Target, the zinc finger CGNR domain-containing protein from Actinomycetes: MVTTPDEDVLLALLNTTPMVAGERTDVLADPARALAWLDRQSGAPGRDEDFEFLRATRDCLQQLISEGTGLAALAPALVGVSYRAAVGDNGITWELTLPTTRGVAARAVVAWDALERRSPGRIRPCENTAECSLFLIDHSKGNSARWCSMAGCGNRMKVRRHYERQRAAKCAD
Starting antibody Fv, heavy and light chains, each numbered sequentially from its first residue: VH: EVQLQESGPSLVKPSQTLSLTCSVTGVSIKFGMWNWIRKFPGNKFEYMGYILLEYLEYYNPSLKSRISFTRDTSKNQFYLKLNSVTTEDTATYYCAIMDGEIWGAGTTVTVSS VL: DVVMTQSPVSLPVSLGDQASISCRSSQSLLRKNGDNYLHWFLQKPGQSPKLLIYKASNRASGVPDRFSGSGSGTDFTFKISRVEAEDLGVYFCFQAFKEPFTFGGGTKLEIK

This is the structural model for those sequences.
Amino acid sequence: MVTTPDEDVLLALLNTTPMVAGERTDVLADPARALAWLDRQSGAPGRDEDFEFLRATRDCLQQLISEGTGLAALAPALVGVSYRAAVGDNGITWELTLPTTRGVAARAVVAWDALERRSPGRIRPCENTAECSLFLIDHSKGNSARWCSMAGCGNRMKVRRHYERQRAAKCAD
Amino acid sequence: EVQLQESGPSLVKPSQTLSLTCSVTGVSIKFGMWNWIRKFPGNKFEYMGYILLEYLEYYNPSLKSRISFTRDTSKNQFYLKLNSVTTEDTATYYCAIMDGEIWGAGTTVTVSS
Amino acid sequence: DVVMTQSPVSLPVSLGDQASISCRSSQSLLRKNGDNYLHWFLQKPGQSPKLLIYKASNRASGVPDRFSGSGSGTDFTFKISRVEAEDLGVYFCFQAFKEPFTFGGGTKLEIK
Repeated sequence: MVTTPDEDVLLALLNTTPMVAGERTDVLADPARALAWLDRQSGAPGRDEDFEFLRATRDCLQQLISEGTGLAALAPALVGVSYRAAVGDNGITWELTLPTTRGVAARAVVAWDALERRSPGRIRPCENTAECSLFLIDHSKGNSARWCSMAGCGNRMKVRRHYERQRAAKCAD
Repeated sequence: EVQLQESGPSLVKPSQTLSLTCSVTGVSIKFGMWNWIRKFPGNKFEYMGYILLEYLEYYNPSLKSRISFTRDTSKNQFYLKLNSVTTEDTATYYCAIMDGEIWGAGTTVTVSS
Repeated sequence: DVVMTQSPVSLPVSLGDQASISCRSSQSLLRKNGDNYLHWFLQKPGQSPKLLIYKASNRASGVPDRFSGSGSGTDFTFKISRVEAEDLGVYFCFQAFKEPFTFGGGTKLEIK
């Protein structure tokens, strides 16, 4: 399964609130962890990324994807976002211009919109809602993925077999 | 089928750095929680720490100044380094997925002169 | 750290007996959602640990119904209704409630 770089950023952002020991955590609330997270993202994110704003944008995206509500709350992430025409090797290209302190937030919002337009319903929360707060992008042909990953809740549900086997059989039809 | 396998030296001298590898097949280490656990002589287990989602690390505070984790997603391996070992670090070392749904076979490391 | 006190240390049994193992934590392992973050593992000789019971009372896939777990909060019990030869080994409770996660001291189930 292949994602675009900005889809990877979107997914990574959505997954900054993992459940650990039964408690929801927030990677972006700890300054050292937030910087380490930022350093792993593709592209050259600005040194001055506004993590409080990024957390708010993430929360809005999580709500929108999980509940279908709050689209209008994404608007602040788009302030200063534009496309600029440039001459490329093979014609005119459109380059995304991003604000310096909110570039990652803007990339995530734009990536979410592009993904939903291209492939509606492919981004979803993990179905193990009692224990997991992670999201997935489904690249399967049947749009059949239920779990954040096989390494995560997929394998967890396999050890608990009854539930996972029933769901996998449904998807394989 | 998911499998985990530990590898590394069976003998390490005091004050050296212990380096272990967990090789994973059947799933990507890019996702999930990946744990290191050790068992001392006498059947006492110690939880050493985890890597979550390839970049979130937790270390048991008892080991924090000596322990570090790294990973290589292209080889589907994650690694343990434990600095400045003593004979008290003699143990069988395991890697495990998530809440211990699957464990590796374990590798026994003896620290002695 | 959450201290896990497991008893007995050794449990000699005859085949067909009931076995009971106690695990007590120094603080509650119960989350608001009603789940207890306490797991039970078995390590047979020469093998790696196997998950038997997760979240205090739920059997893992393939675990026979003669194995059961109960308890809540700080006091937990693991039972085998009729011990078979394949059940021999060392049993551990493990709390996944608060970092660092911790294990009980183990109970060796052995034939008299």
Every structure and every effect on binding described here is computed, a reasonable guess from a structure prediction model rather than a laboratory measurement.

Owing to heavy-chain W34F/E101M, the complex is predicted to weaken severely. In the parent, heavy-chain Trp34, in the first CDR loop, packs against the target's Ala151. Heavy-chain Glu101, in the third, packs on the target's Arg156 and Val159 and forms a salt bridge with that arginine. With Phe34 and Met101 in place, the model finds no placement it trusts. Methionine cannot pair with the charge of Arg156, which may be the larger loss, but the two mutations are not separated. The parent is unchanged.

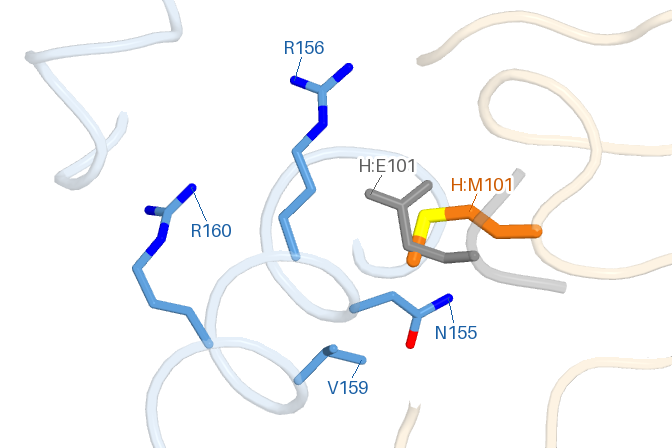
Close-up of heavy-chain E101M, with the old side chain gray, the new one orange and the target's Asn155, Arg156, Val159 and Arg160 blue. The close-ups each come from a single predicted structure, whose polar contacts are dashed; the text counts only contacts that most of the models share.

The likely effect of heavy-chain D99W/I102Q is that binding gets much weaker. Both positions lie in the third heavy-chain CDR. Asp99 forms a salt bridge with the target's Arg156, although it also sits near the target's Glu131, a like charge. Ile102 has no steady contact with the target. In the candidate neither new residue is placed with confidence. Tryptophan is far larger than aspartate and may simply not fit, though glutamine at 102 could contribute too. The parent stays.

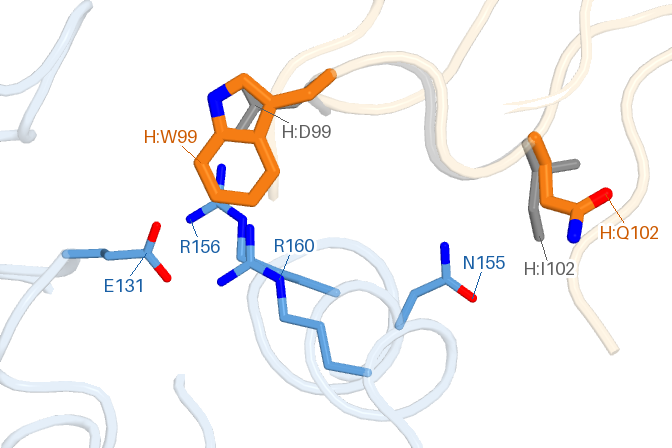
Close-up of heavy-chain D99W/I102Q laid onto the parent's pose, with the target's Glu131, Asn155, Arg156 and Arg160.

Heavy-chain I97K/M98S/D99Y gets flagged as probably much looser than the parent. These are three neighbors in the third CDR: Ile97 packs on the target's Ala151, Met98 on its Gly152, and Asp99 pairs with its Arg156. None of the three replacements settles into a reliable position. A plausible culprit is Lys97, which puts a positive charge where a greasy side chain met an alanine. With three mutations made together, that remains a guess, and the parent carries on as it was.

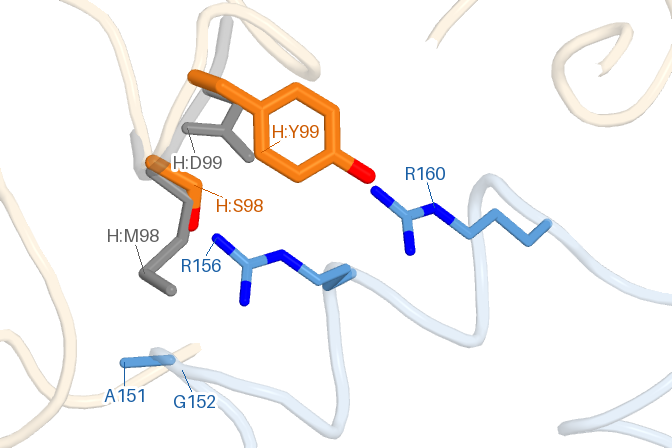
Close-up of heavy-chain D99Y/M98S laid onto the parent's pose, with the target's Ala151, Gly152, Arg156 and Arg160.

Owing to heavy-chain L53M/Y55F and light-chain R31H, the complex is expected to weaken severely. In the second heavy-chain CDR, Leu53 packs on the target's Leu134, and Tyr55 lies against its Trp37 and Arg40. Light-chain Arg31, in the first CDR, packs on the target's Glu23, forms a salt bridge with it, and uses its side chain to hydrogen-bond to the backbone of Ala21. All of these contacts become uncertain in the candidate. Histidine is shorter than arginine and often uncharged, so it may hold Glu23 poorly; the other two mutations are milder swaps. The parent is retained.

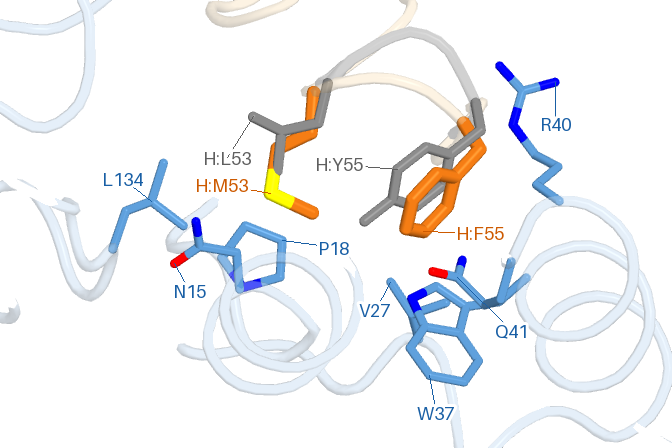
Close-up of heavy-chain Y55F/L53M, with the target's Asn15, Pro18, Val27, Trp37, Arg40, Gln41 and Leu134.

The likely effect of heavy-chain Y55F/Y58D and light-chain Y37Q is that binding gets much weaker. Heavy-chain Tyr55 is again the residue against the target's Trp37 and Arg40. Tyr58, in the same loop, has no steady contact. Light-chain Tyr37, in the first CDR, packs on the target's Gly22. The model has no dependable position for any of the replacements. Glutamine lacks the flat ring that tyrosine lays over Gly22, which may matter, but the contacts do not single out one cause. The parent stays in place.

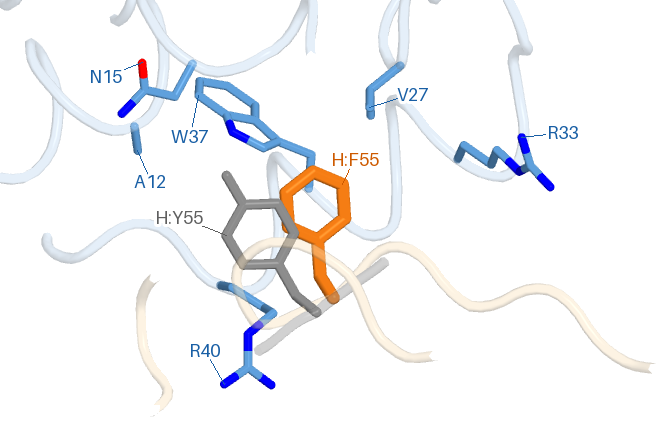
Close-up of heavy-chain Y55F, with the target's Ala12, Asn15, Val27, Arg33, Trp37 and Arg40.

Heavy-chain I97M/E101W gets flagged as probably much looser than the parent. Ile97 is the contact to the target's Ala151, and Glu101 the partner of its Arg156. Neither Met97 nor Trp101 is placed with confidence. Met97 is still greasy, so the more suspicious change is at 101, where an uncharged tryptophan gives up the salt bridge, just as methionine did in the first candidate. The parent is kept.

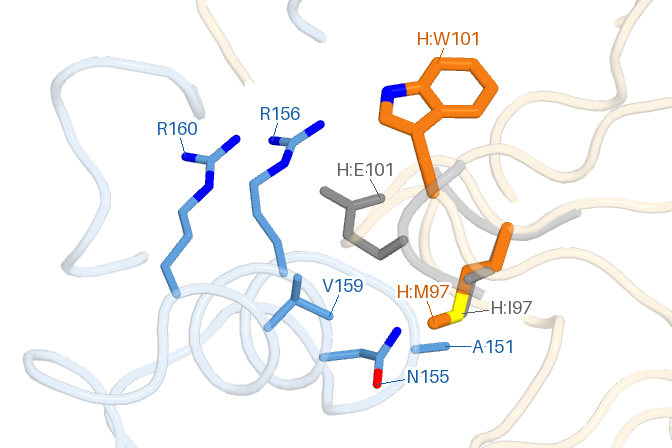
Close-up of heavy-chain E101W/I97M laid onto the parent's pose, with the target's Ala151, Asn155, Arg156, Val159 and Arg160.

Owing to heavy-chain F31G/Y55S and light-chain E99L, the complex is predicted to strengthen. Heavy-chain Phe31 packed on the target's Ser149; Gly31 only grazes Ser149 and Ala151. Ser55 keeps the contact with the target's Arg40 but loses Trp37, and neighboring Glu54 loses both its packing and its salt bridge with Arg40. In the third light-chain CDR, Leu99 brushes the target's Val20 much as Glu99 did. The listed contacts mostly shrink, so they do not explain the gain. All three mutations are carried forward in the new parent.

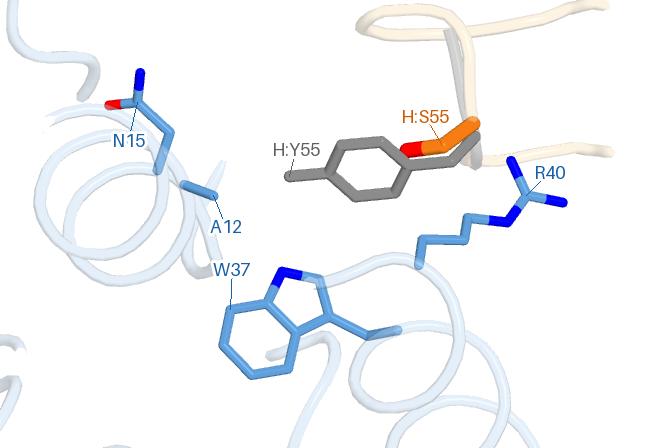
Close-up of heavy-chain Y55S, with the target's Ala12, Asn15, Trp37 and Arg40.

The likely effect of heavy-chain G31D/G32N is that binding gets much weaker. In the parent both glycines, in the first CDR, lie lightly against the target's Ser149 and Ala151, with Gly32 also near Gly152. Once they carry side chains, the model loses its confident placement. Asn32 may crowd the target where a bare glycine fits. Bulk alone is a less convincing objection at 31, which held phenylalanine in the starting design. The parent keeps both glycines.

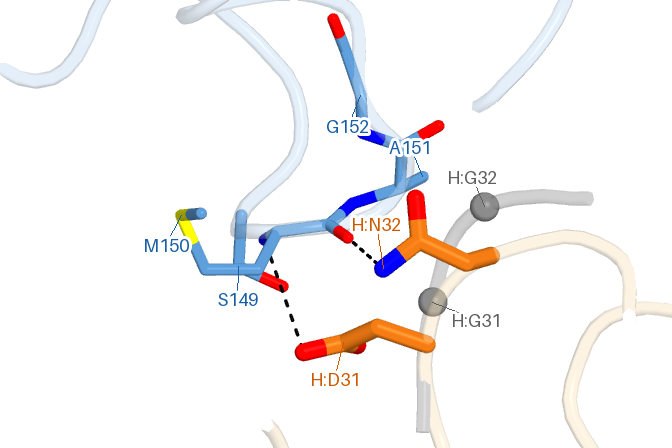
Close-up of heavy-chain G32N/G31D, with the target's Ser149, Met150, Ala151 and Gly152.

Heavy-chain S28E with light-chain R59Q gets flagged as probably indistinguishable from the parent. Heavy-chain Glu28, in the first CDR, grazes the target's Ala151 just as Ser28 did. Light-chain Arg59, in the second CDR, had a slight contact with the target's Tyr163, and Gln59 has none that lasts. Elsewhere, heavy-chain Leu56 now packs on the target's Pro18. Both mutated positions had little contact to lose, which probably explains the small effect. Neither mutation is carried forward.

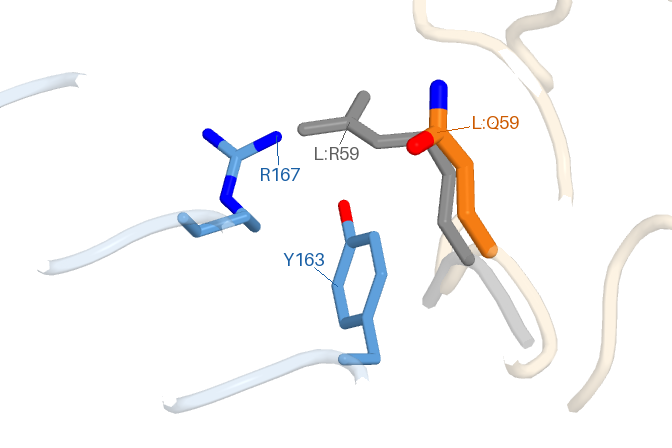
Close-up of light-chain R59Q, with the target's Tyr163 and Arg167.

Owing to heavy-chain G31D and light-chain R31Y, the complex is predicted to weaken severely. Heavy-chain Gly31 only skims the target's Ser149 and Ala151. Light-chain Arg31 does much more, with its salt bridge to the target's Glu23 and its side-chain hydrogen bond to the backbone of Ala21. Neither replacement has a trustworthy position. Tyrosine carries no positive charge to offer Glu23, a likely part of the problem, though Asp31 may share it. The parent is unchanged.

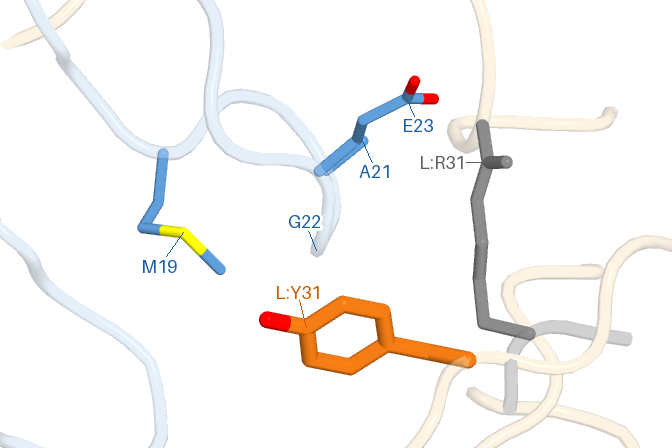
Close-up of light-chain R31Y, with the target's Met19, Ala21, Gly22 and Glu23.

The likely effect of heavy-chain S55F with light-chain Y54F is that binding gets stronger. Heavy-chain Ser55 touched only the target's Arg40; Phe55 packs on Val27, Trp37 and Arg40. Light-chain Tyr54, a framework residue, packed on the target's Arg160, and Phe54 reaches Tyr163 as well. Heavy-chain Glu54 also regains its salt bridge with Arg40. An aromatic ring at 55 plausibly suits a patch that contains a tryptophan, but light-chain Phe54 may have helped. Both mutations join the parent.

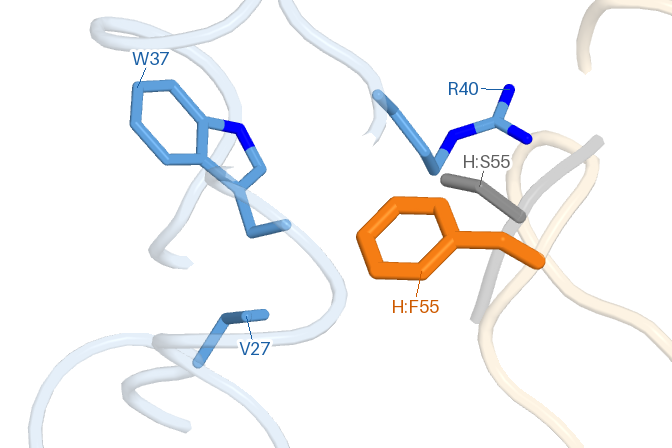
Close-up of heavy-chain S55F, with the target's Val27, Trp37 and Arg40.

Heavy-chain D99Y/I102G gets flagged as probably tighter than the parent. Asp99 had salt bridges with the target's Arg156 and Arg160. Tyr99 gives those up, but its side chain hydrogen-bonds to the backbone of the target's Ala21 and packs on Ala21 and Arg156. Gly102 drops only a faint contact with Asn155. Nearby, heavy-chain Val2 now packs on Asn155, heavy-chain Glu101 packs on Arg156, and light-chain Tyr37 packs on Ala21. Tyrosine, both aromatic and polar, may replace the lost charge pairs with broader contact, though Gly102 could also contribute. This candidate becomes the parent.

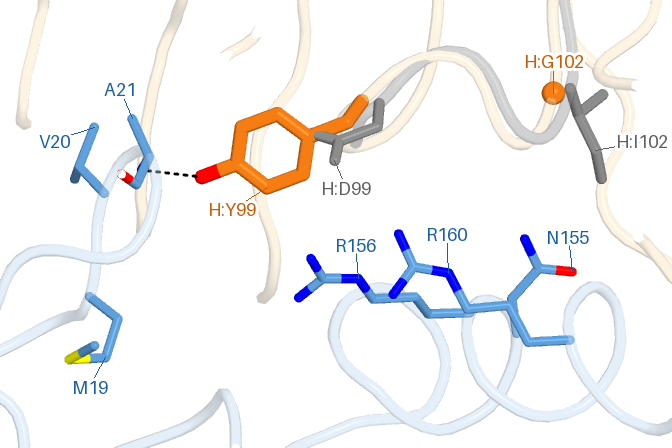
Close-up of heavy-chain D99Y/I102G, with the target's Met19, Val20, Ala21, Asn155, Arg156 and Arg160.

Owing to heavy-chain L52Y and light-chain F54Y/R59P, the complex is expected to stay about as it was. Heavy-chain Leu52, in the second CDR, packs on the target's Pro18, and Tyr52 adds Val20. Light-chain Tyr54 keeps Arg160 but gives up Tyr163, while Pro59 loses the faint touches Arg59 made on Tyr163 and Gln166. Heavy-chain Leu56 also lets go of the target's Arg33. Small gains and losses may roughly cancel. The parent keeps its own residues.

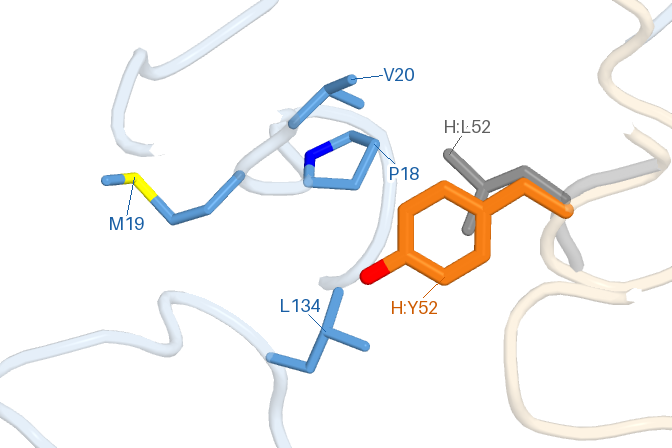
Close-up of heavy-chain L52Y, with the target's Pro18, Met19, Val20 and Leu134.

The likely effect of heavy-chain L52N/F55L with light-chain S61R is that binding gets much weaker. Heavy-chain Leu52 sits on the target's Pro18, and Phe55 covers its Val27, Trp37 and Arg40. Light-chain Ser61, in the second CDR, packs on the target's Val159 and shares a backbone-to-backbone hydrogen bond with it. No replacement is confidently placed. Arg61 would bring positive charge to a stretch of the target that already holds Lys158, Arg160 and Arg161, a likely source of repulsion, but the three mutations cannot be untangled. The parent stands.

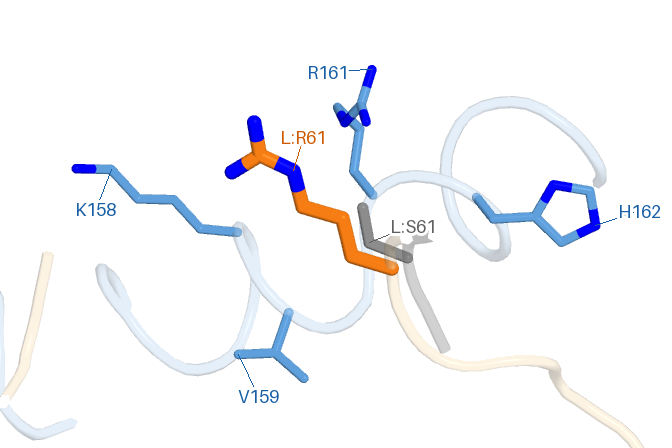
Close-up of light-chain S61R laid onto the parent's pose, with the target's Lys158, Val159, Arg161 and His162.

Heavy-chain I97F with light-chain Y37E/S61I gets flagged as probably much looser than the parent. Here the model does offer contacts. Heavy-chain Phe97 leaves the target's Ala151 for Gly152, Asn155 and Arg156, while heavy-chain Val27 and Trp34 lose their packing on the helix around Ala151. Light-chain Ile61 keeps the backbone hydrogen bond to Val159 and adds Arg161. Light-chain Glu37 no longer packs on Ala21 and Gly22, and its negative charge lies near the target's Glu131. That repulsion, or the larger side chain at 97, could account for the drop. The parent is left as it was.

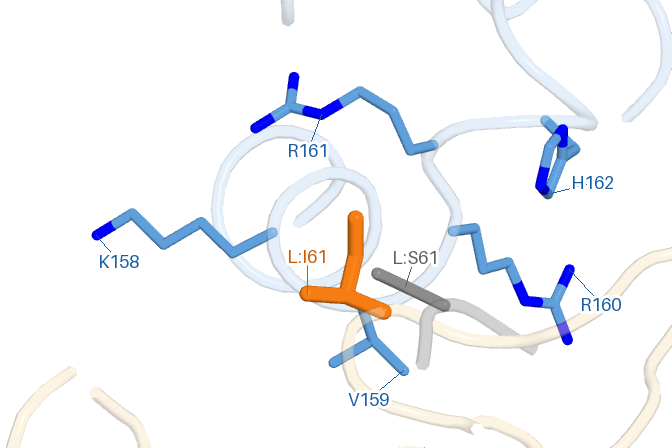
Close-up of light-chain S61I, with the target's Lys158, Val159, Arg160, Arg161 and His162.

The best design overall is therefore the D99Y/I102G candidate, predicted to bind far better than the starting antibody. Relative to that start it carries heavy-chain F31G/Y55F/D99Y/I102G and light-chain Y54F/E99L.

Best design, heavy and light chains: VH: EVQLQESGPSLVKPSQTLSLTCSVTGVSIKGGMWNWIRKFPGNKFEYMGYILLEFLEYYNPSLKSRISFTRDTSKNQFYLKLNSVTTEDTATYYCAIMYGEGWGAGTTVTVSS VL: DVVMTQSPVSLPVSLGDQASISCRSSQSLLRKNGDNYLHWFLQKPGQSPKLLIFKASNRASGVPDRFSGSGSGTDFTFKISRVEAEDLGVYFCFQAFKLPFTFGGGTKLEIK

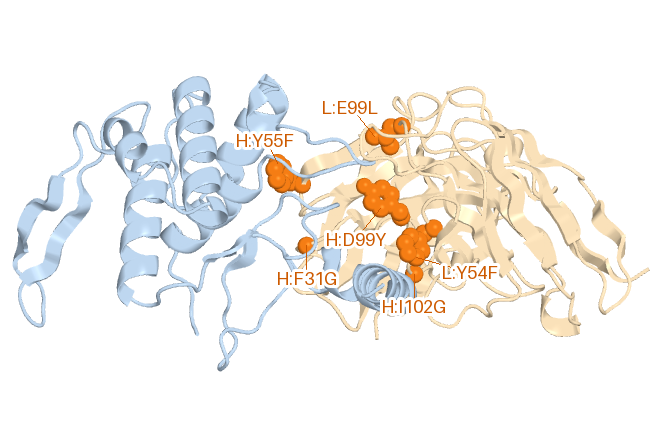
The whole final complex, with the target pale blue, the binder pale orange and the side chains that differ from the start shown as orange spheres.

What does this target want from a binder? The predictions favor a negative charge at heavy-chain 101, facing the target's Arg156: both candidates that replaced Glu101 fell far behind, though each carried another mutation. They favor a positive charge at light-chain 31, facing Glu23, since histidine and tyrosine both appeared only in much weaker candidates. Light-chain 37 seems to want its tyrosine against Ala21 and Gly22; glutamine and glutamate both came with large losses.

Heavy-chain 97 is best left as isoleucine against Ala151, as lysine, methionine and phenylalanine all came with large predicted losses, never alone. Heavy-chain 55 favors an aromatic ring beside Trp37 and Arg40, with a caution: phenylalanine also appeared in two failed candidates, and serine in an improved one. Heavy-chain 99 accepts tyrosine in the best design, yet the same residue failed alongside I97K/M98S, so its surroundings matter.

Some positions are more forgiving. Light-chain 54 works as phenylalanine or tyrosine, heavy-chain 52 as leucine or tyrosine, and heavy-chain 28 and light-chain 59 appear to matter little. The predictions advise against aspartate at heavy-chain 31, and against arginine or isoleucine in place of light-chain Ser61, with the usual doubt where mutations came together. The broad pattern is to match the target's charges with opposite ones, keep greasy or aromatic side chains over its greasy patches, and avoid placing like charges together.